# A nanobody against an actinomycete ATPase, step by step

The target is an ATPase from Actinomycetes, and the sequence shown may be only one domain of it. The binder is a nanobody, a single antibody domain that usually grips its target with three loops, CDR1, CDR2 and CDR3. Residues of both chains are numbered sequentially along the sequences shown.

Target sequence: MNGGELSVTTPGEREIVLTRSFDAPRHLVFRALTTPELLKRWLGARGWNLVGCEIDLRVGGRWRFVHRGPDGSEMAHGGVYQEVIEPSRLIYTEMFDNQSYEGESLITQLLVEERGMTTLTSSVLYASQEARDTVLQYPMARGVSQSYERLDTVLADLRNRQGDTT

Starting binder sequence: QVQLQESGGGLEQPGGSLRLSCATSGVTSRISVAGWYRQAPGKQRELVATFVEGFGEFYADFVEGRFTISRDNAKNTVYLQMNGLRPEDTAVYYCHARQRDSVLKRFVDYWGQGTQVTVSS

Computed backbone of the complex, before any changes:
């Protein structure tokens, strides 16, 4: 079964939580979240490509992504890893170069595997309710779903390569 | 002071195309949000398409792939390419921008005067 349905919830006043299941073991999902070559294959809404991707995957390591859109414009964001527990959890800060809301966000990604399926929960904690509400004004679920559909393809490819080594 | 000026509206037949332009001036820093809203008679203003730094481009569901937002940062201009026009697209189209005001220490929304788009029935 290819990927689950994206769920977007707001359990706290400063949070947006995105949940999606993937048909892959969590070590493959973790690798796809943390490997620049893999990220360049799947991350981005339709028409946006990840053209810069730097990851120093350790506590205190920095990350930075640069995206290029269909009109050639670029946008960039980055932050610092606060926790790296392979293959199950990442915590990192995020700031965009030209944000439309105040303050830094904190992202927690949790991977839970059951029966060969991995559920990814991405919790974004904004600096204020006002910042969170600004983000909610835009219908972001479509772009995230497009990105995760590309991730399904990357994960299927990775599973096929692993199967080839039996 | 940020100012927005729309152009490119007019009368078109169903299935036709229009390209809206919004020139921005008075900008002291990069604009964080830029996009297009529309308002038909007797209706509330509604989002058509917008670019949001950090999140990319967003389109209302009624666009159905017919419209494309783009930017030319060298000209400080935002465009809306409108294809496959329908009578229900008839409205005043407003350019929108959002920028942080360093004196007020808050984000401020700016609006253009609007440009009329009319699609014959």
């Amino acid at each position: 079964m290819n990927g689950g349905e994206l769920s977007v919830t707001t359990p706290g006043e400063r949070e947006i939580v995105l949940t999606r299941s993937f048909d892959a073991p969590r070590h493959l999902v973790f690798r796809a979240l943390t490997t620049p070559e893999l990220l360049k294959r799947w991350l981005g809404a339709r028409g946006w490509n990840l053209v810069g991707c730097e990851i120093d995957l350790r506590v205190g390591g920095r990350w930075r992504f640069v995206h290029r859109g269909p009109d050639g414009s670029e946008m960039a964001h980055g932050g610092v890893y606060q926790e790296v527990i392979e293959p199950s959890r990442l915590i990192y800060t995020e700031m965009f170069d030209n944000q439309s809301y105040e303050g830094e966000s904190l992202i927690t990604q949790l991977l839970v595997e059951e029966r060969g399926m991995t559920t990814l929960t991405s919790s974004v904690l904004y600096a204020s309710q006002e910042a969170r509400d600004t983000v909610l004004q835009y219908p972001m679920a479509r772009g995230v779903s497009q990105s995760y559909e590309r991730l399904d393809t990357v994960l299927a490819d990775l599973r096929n390569r692993q199967g080839d080594t039996t | 002071q940020v100012q927005l000026q729309e152009s490119g509206g007019g009368l078109e037949q169903p299935g036709g195309s229009l390209r809206l332009s919004c020139a921005t001036s008075g900008v002291t820093s990069r604009i964080s949000v830029a996009g297009w809203y529309r308002q038909a008679p007797g209706k509330q203003r509604e989002l058509v398409a917008t670019f949001v730094e950090g999140f990319g481009e967003f389109y209302a569901d009624f666009v159905e792939g017919r419209f494309t937002i783009s930017r030319d940062n060298a000209k400080n201009t935002v465009y809306l390419q409108m294809n496959g026009l329908r009578p229900e697209d008839t409205a005043v189209y407003y350019c929108h921008a959002r920028q942080r005001d360093s004196v007020l220490k808050r984000f401020v929304d700016y609006w253009g005067q609007g440009t009329q788009v009319t699609v014959s029935s």

No laboratory measurement stands behind what follows: structures are computed, and each effect is called from how a structure prediction model rates the interface.

How does the starting design sit on the target? The model does not settle on an answer. Its CDR2, running roughly from T50 to F58, mixes greasy side chains (F51, V52, F55, F58) with two acids (E53, E57) and two glycines (G54, G56). CDR1 offers I31, S32 and V33, and CDR3 is rich in arginine, with F107 near its end. With no dependable placement, none of these residues can be assigned a partner on the target. This design is the first template, and each step mutates the template current at that point.

## Step 1: I31Q

Is I31Q, in CDR1, deleterious to binding of the target?

Yes, it is predicted to be deleterious, by a plain margin, so the template stays. The mutation replaces a greasy, branched side chain with a polar one of similar length. Neither version has a trustworthy placement, so no contact explains the drop. The loss of hydrophobic character may matter, but that is only a guess.

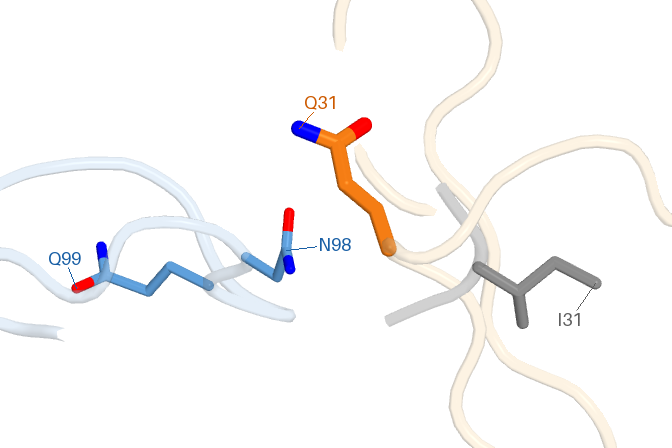
Close-up of I31Q near target residues N98 and Q99, with the old side chain in gray, the new one in orange and the target's residues in blue. Throughout, dashed lines are the polar contacts of just the one model drawn; the discussion ignores those that don't recur across predictions.

## Step 2: F51L/F107Y

Kindly say what you would expect F51L in CDR2, together with F107Y in CDR3, to do to the strength of binding, if anything.

Probably weaken it, according to the model, and the template is kept. F51L trades an aromatic ring for a smaller aliphatic side chain, while F107Y keeps the ring and adds a hydroxyl. The pair is tested together and the pose remains unsettled, so the loss cannot be assigned to either one. Less aromatic surface at 51 and a new polar group at 107 are both possible causes.

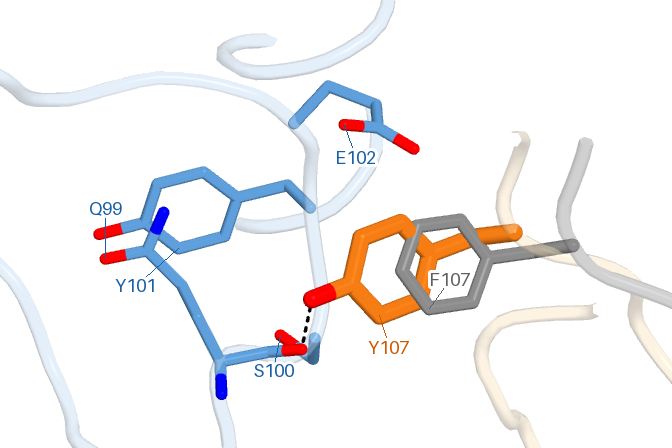
Close-up of F107Y near target residues Q99, S100, Y101 and E102.

## Step 3: S32T

Tell me whether the S32T variant, altered in CDR1, gains or loses affinity for the target.

It is predicted to lose affinity, and the template stands. Threonine keeps serine's hydroxyl and adds one methyl group, so the chemistry barely changes while the bulk grows. A tight fit around this residue would account for the result, but without a reliable pose that remains conjecture.

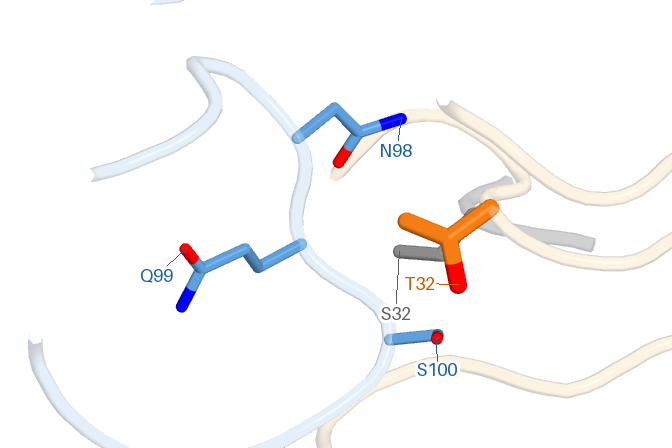
Close-up of S32T near target residues N98, Q99 and S100.

## Step 4: G54F/G56P

Were the binder to carry G54F and G56P, both in CDR2, how would it fare against the target relative to the template?

Likely worse, in the model's estimate, so neither mutation is carried forward. Glycine has no side chain and lets a loop bend freely; phenylalanine adds a large ring and proline stiffens the chain. The loop may lose a shape it needs. No dependable contacts exist to test that, and the two mutations are not separated.

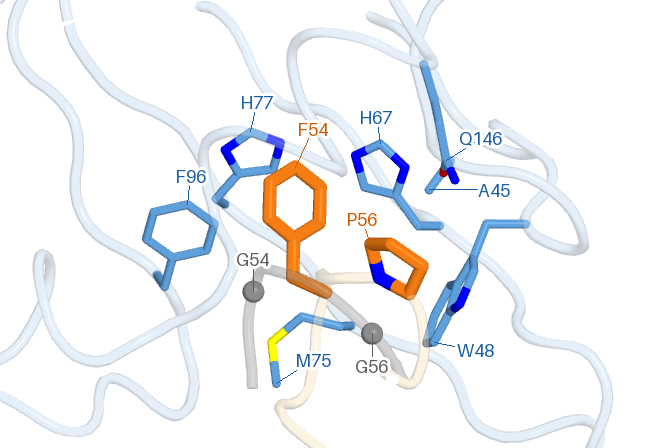
Close-up of G54F/G56P, the old binder laid onto the new pose, with target residues including W48, M75 and F96.

## Step 5: G54K/G56A

Is G54K/G56A, at the same two CDR2 glycines, deleterious to binding of the target?

Yes, deleterious by prediction, and the template is unchanged. Here position 54 receives a long, positively charged side chain and position 56 only a methyl group. Two quite different replacement pairs have now fared worse, which fits the idea that this stretch prefers glycine's flexibility or small size. The placement is still unresolved, so the contacts neither support nor refute it.

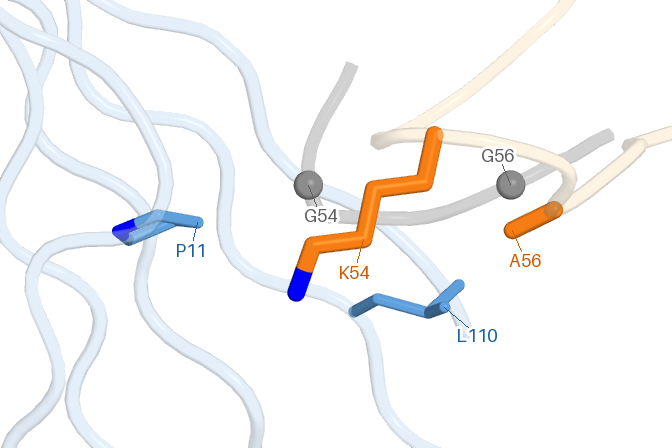
Close-up of G54K/G56A, the old binder laid onto the new pose, with target residues P11 and L110.

## Step 6: F51Q/F58I

What would you expect F51Q and F58I, at two CDR2 phenylalanines, to do to the strength of binding, if anything?

Probably weaken it, the model suggests, so the template stays. Both mutations remove an aromatic ring: glutamine puts a polar group in its place, isoleucine a smaller greasy one. Lost aromatic surface is a reasonable suspect, though the uncertain pose shows no contact being broken and the pair hides which change matters more.

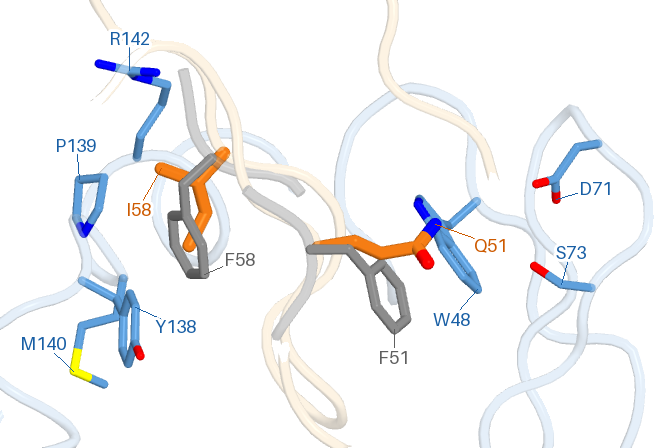
Close-up of F51Q/F58I near target residues including W48, D71, Y138 and P139.

## Step 7: V52L/F107L

Tell me whether the V52L/F107L variant, with one mutation in CDR2 and one in CDR3, gains or loses affinity for the target.

Neither, as far as the model can tell: predicted affinity is about unchanged, and the template is retained. Both mutations swap one hydrophobic side chain for another, V52L adding a little bulk and F107L giving up a ring. Keeping the greasy character may be why little happens, although two opposing effects could also cancel. No settled contacts help to decide.

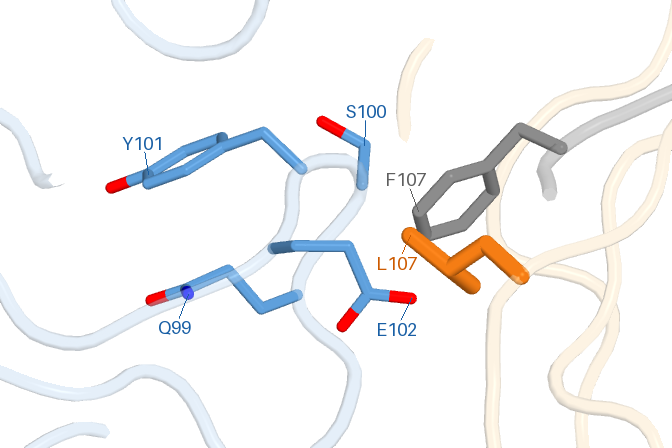
Close-up of F107L near target residues Q99, S100, Y101 and E102.

## Step 8: E57I/Q99L

Were the binder to carry E57I in CDR2 and Q99L in CDR3, how would it fare against the target relative to the template?

Likely on par with it, by prediction, so the template does not change. Yet a contact now appears: the binder's I57 rests against the target's W48 and P70, whereas L99 finds no lasting partner. Replacing a charged side chain with a greasy one plausibly suits the hydrophobic W48 and P70. That contact alone does not lift the overall rating.

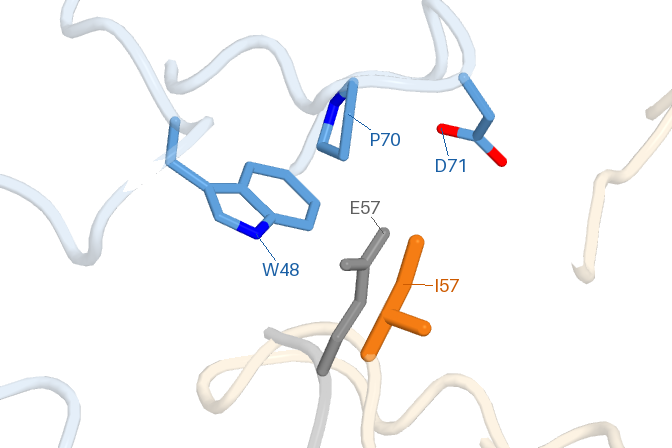
Close-up of E57I near target residues W48, P70 and D71.

## Step 9: E57F/F58M

Is E57F/F58M, at neighbouring positions in CDR2, deleterious to binding of the target?

No; it is predicted to be strongly advantageous, and the double mutant becomes the new template. The template's E57 and F58 had no dependable contacts. Now F57 lies against the target's W48, P70 and D71, while M58 reaches Y138 and P139. A large aromatic ring beside W48 and P70, with flexible methionine next to it, probably offers more hydrophobic contact. The two arrive together, so neither can claim the gain alone.

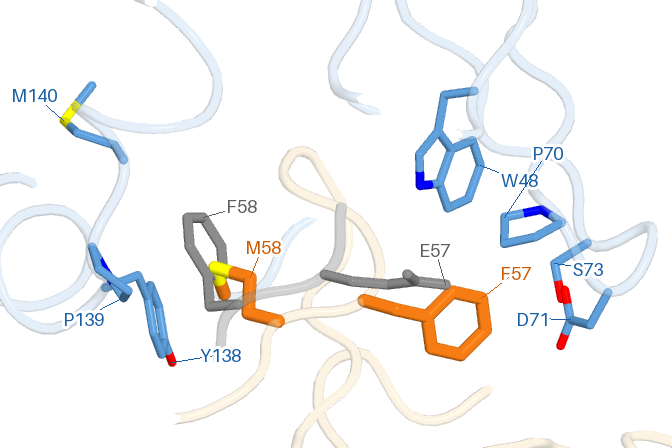
Close-up of E57F/F58M near target residues including W48, P70, D71, Y138 and P139.

## Step 10: F55L

What would you expect F55L, in the middle of CDR2, to do to the strength of binding, if anything?

Probably strengthen it, and by a large margin in the model's view; F55L joins the template. The old phenylalanine touched the target's V135 and M140, and the new leucine meets Y138 instead. Nearby, T50 also reaches Y138, the E53 side chain hydrogen-bonds to the backbone of N98, and the backbone of framework residue R71 bonds to D71. In exchange, R30 leaves N98 and E53 leaves M75. The smaller leucine may let the loop settle closer, which would fit these gains around it.

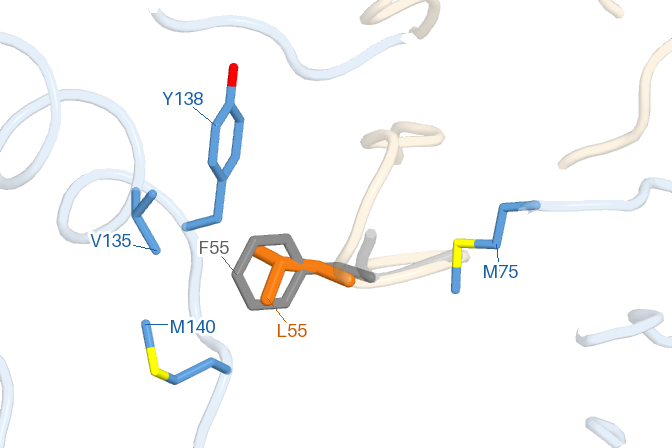
Close-up of F55L near target residues M75, V135, Y138 and M140.

## Step 11: E53Y/F107L

Tell me whether the E53Y/F107L variant, mutated in CDR2 and CDR3, gains or loses affinity for the target.

It gains affinity, by a plain predicted margin, and becomes the template. E53 had packed against the target's F96, N98 and Q99, with a side-chain hydrogen bond to the backbone of N98. Y53 covers M75, F96, D97 and N98; its side chain bonds to the backbone of A76, and its own backbone bonds to S100. At 107, leucine keeps all of phenylalanine's neighbours, Q99, S100, Y101 and E102, and the binder's backbone there now bonds to E102. Tyrosine suits a site with both greasy and polar features, which may explain part of the gain, but the pair is not separated.

Around them, V33 gains S100, L55 gains M140, and R71 exchanges its backbone bond to D71 for a salt bridge. S32 loses its bond to N98, and R100 no longer packs against E102.

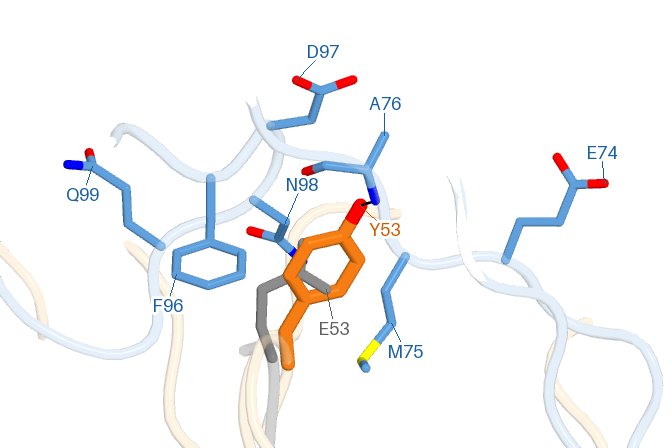
Close-up of E53Y near target residues including M75, A76, F96, D97 and N98.

## Step 12: F51N/F57I

Were the binder to carry F51N and F57I, both in CDR2, how would it fare against the target relative to the template?

Likely much worse, the model predicts, so the template holds. F51 had been packed against the target's W48 and M75, and F57 against W48, P70 and D71; neither replacement keeps a steady contact. Backbone hydrogen bonds from I31 to N98 and from Y53 to S100 disappear too, as does V33's contact with S100. L55's new contact with V135 does not make up for this. Losing two aromatic rings beside W48 is a likely reason, with the shares of the two mutations unknown.

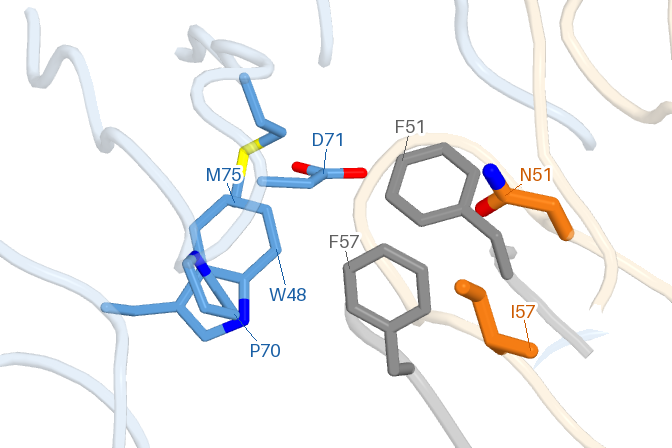
Close-up of F51N/F57I near target residues W48, P70, D71 and M75.

## Step 13: F51I

Is F51I, a single mutation in CDR2, deleterious to binding of the target?

Yes, predicted deleterious by a plain margin, and the template stays. Isoleucine is hydrophobic, yet it loses phenylalanine's contacts with the target's W48 and M75. The I31 and Y53 backbone bonds and V33's contact also go, while S29's backbone and S32's side chain find new hydrogen bonds at N98. Since F51 is the only residue mutated, the inference is firmer here: greasy character is not enough, and the larger, flat ring seems to be needed.

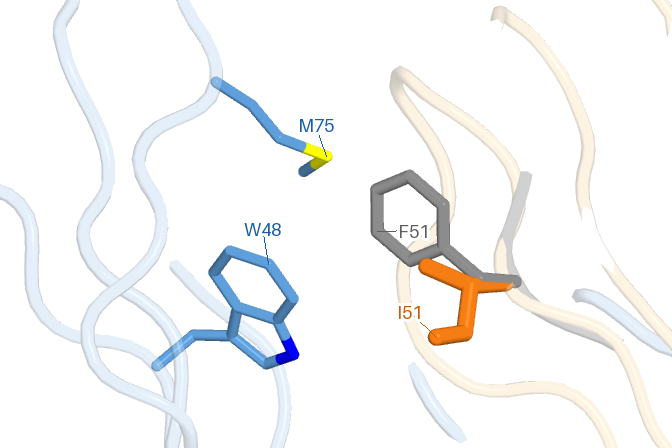
Close-up of F51I near target residues W48 and M75.

## Step 14: V52T/G54S

What would you expect V52T and G54S, both in CDR2, to do to the strength of binding, if anything?

Probably weaken it, and severely by the model's reckoning, so the template is kept. The mutated positions themselves look little disturbed: T52 still packs on the target's Y138, as V52 did, and S54 turns G54's glancing touch on M75 and F96 into a fuller contact with F96. The damage shows next door, where F51 leaves M75 and Y53 loses both F96 and its backbone bond to S100. The added S54 side chain may crowd Y53 away from F96, but the contacts only partly account for so large a fall.

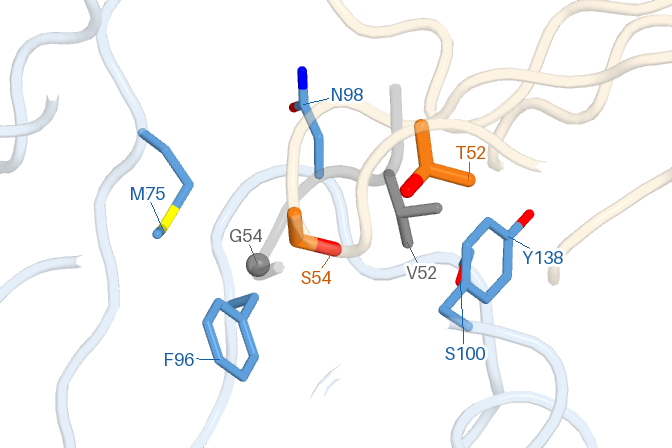
Close-up of V52T/G54S near target residues including M75, F96, S100 and Y138.

## Step 15: T50Q/Y53S

Tell me whether the T50Q/Y53S variant, again altered in CDR2, gains or loses affinity for the target.

It loses affinity, by a large predicted margin, and the template remains. Q50 makes only marginal contact with the target's Y138, where T50 packed well. S53 keeps N98 and gains a side-chain bond to the backbone of D97, but gives up Y53's contacts with M75 and F96 and its bonds to A76 and S100. Serine is probably too small to cover that surface. The whole binder also shifts, with F51 leaving W48, so the fall cannot be pinned on one residue.

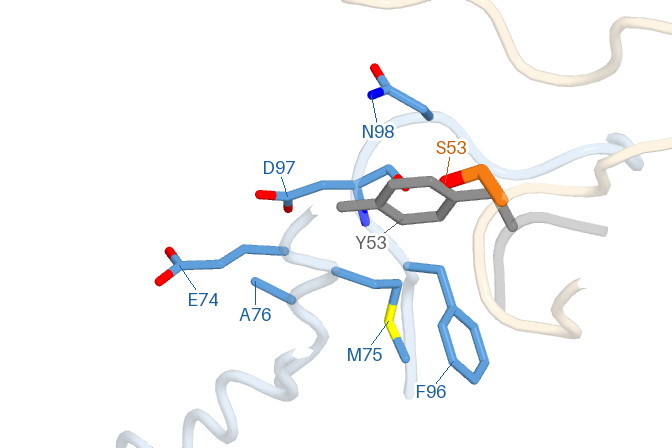
Close-up of Y53S near target residues including M75, A76, F96, D97 and N98.

## Step 16: I31V

Were the binder to carry I31V, in CDR1, how would it fare against the target relative to the template?

Likely on par with it, by prediction, so the template is not replaced. Position 31 meets the target through its backbone, which hydrogen-bonds to N98 both before and after. Valine is only slightly smaller than isoleucine and equally greasy, so an unchanged bond and a near-neutral result fit together.

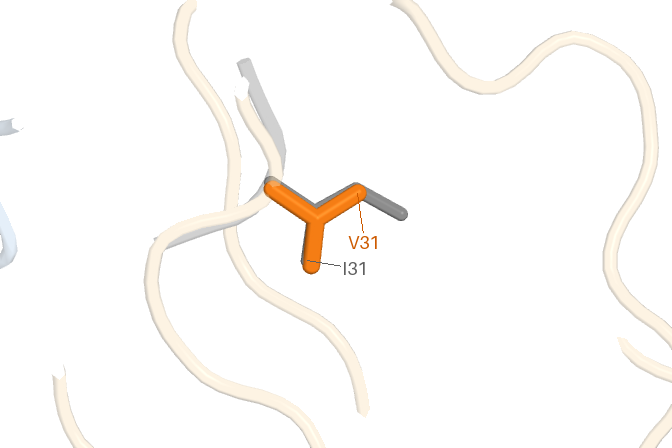
Close-up of I31V, with no target residue close enough to be drawn.

## Step 17: F57I/L107P

Is F57I/L107P, pairing a CDR2 mutation with one in CDR3, deleterious to binding of the target?

Yes, strongly deleterious in the model's judgement, and the template stands. I57 holds on to the target's W48 and P70 but loses D71. P107 keeps only E102, giving up Q99, S100, Y101 and the backbone bond to E102. Bonds from S32 to Q99 and from Y53 to S100 vanish as well, as does V33's contact with S100, while L55 picks up V135. Proline's rigid ring may prevent the CDR3 backbone from following the target, though F57I could contribute.

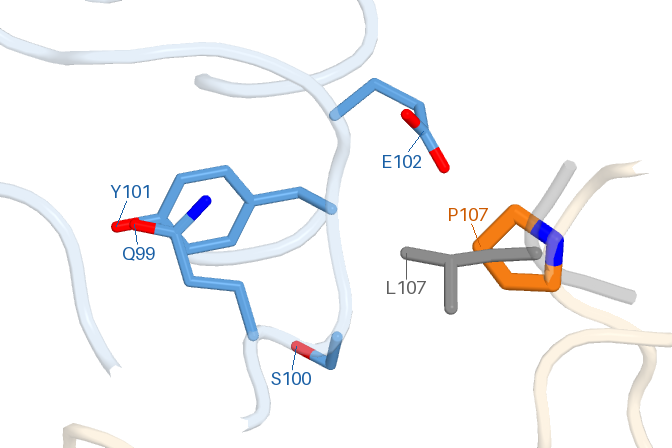
Close-up of L107P near target residues Q99, S100, Y101 and E102.

## Step 18: L107R

What would you expect L107R, alone in CDR3, to do to the strength of binding, if anything?

Probably weaken it, by a plain predicted margin, so the template stays. On paper arginine gains a good deal: a salt bridge with the target's E102 and a side-chain bond to the backbone of Q99, while still packing on S100. It loses leucine's contact with Y101 and the backbone bond to E102, and S32, V33 and Y53 each lose a contact too. R100 in the template already forms a salt bridge with E102, so a second positive charge may add little there.

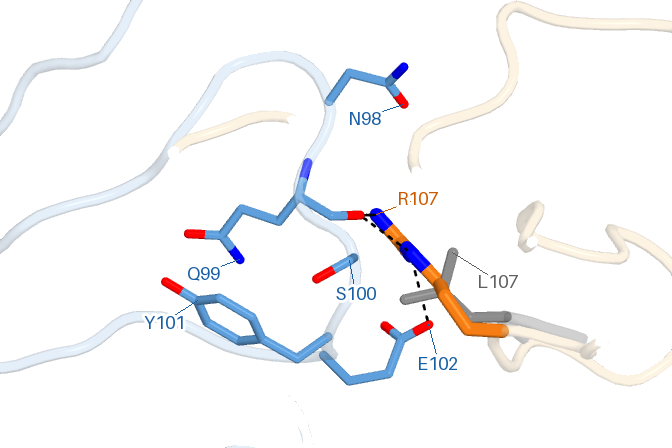
Close-up of L107R near target residues N98, Q99, S100, Y101 and E102.

## The design that stands at the end

The best design is the template from step 11, carrying E53Y, F55L, E57F, F58M and F107L. It is predicted to be far better than the start, and its computed interface is confident.

Final binder sequence: QVQLQESGGGLEQPGGSLRLSCATSGVTSRISVAGWYRQAPGKQRELVATFVYGLGFMYADFVEGRFTISRDNAKNTVYLQMNGLRPEDTAVYYCHARQRDSVLKRLVDYWGQGTQVTVSS

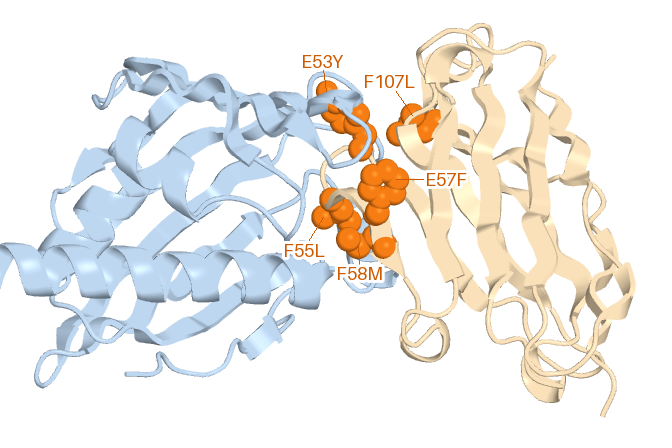
The whole final complex, with the target in pale blue, the binder in pale orange and the side chains that differ from the start as orange spheres.

## What this target wants from a binder

The predictions favor a CDR2 that is mostly hydrophobic. Position 51 wants phenylalanine against the target's W48 and M75: isoleucine alone is worse, and leucine, glutamine and asparagine all appear in weaker pairs. Position 57 also seems to favor phenylalanine, beside W48, P70 and D71, though isoleucine there was only ever tested with a partner. Leucine at 55 is the clearest single gain, and methionine at 58 serves well alongside F57.

Position 53 appears to want tyrosine, which is large, aromatic and able to hydrogen-bond, over the strip from M75 to N98; its gain came together with F107L. Position 107 favors leucine. Arginine is worse there despite its new salt bridge, and proline is suspect. The charged partners already in place, R71 with D71 and R100 with E102, look worth keeping.

What is best avoided is extra bulk or stiffness at G54 and G56, where every pair tried fared worse, and polar replacements for the aromatic residues of CDR2. In CDR1, position 31 tolerates valine but not glutamine, and S32 is better left alone. All of this is what the model favors; whether the final design binds remains to be tested.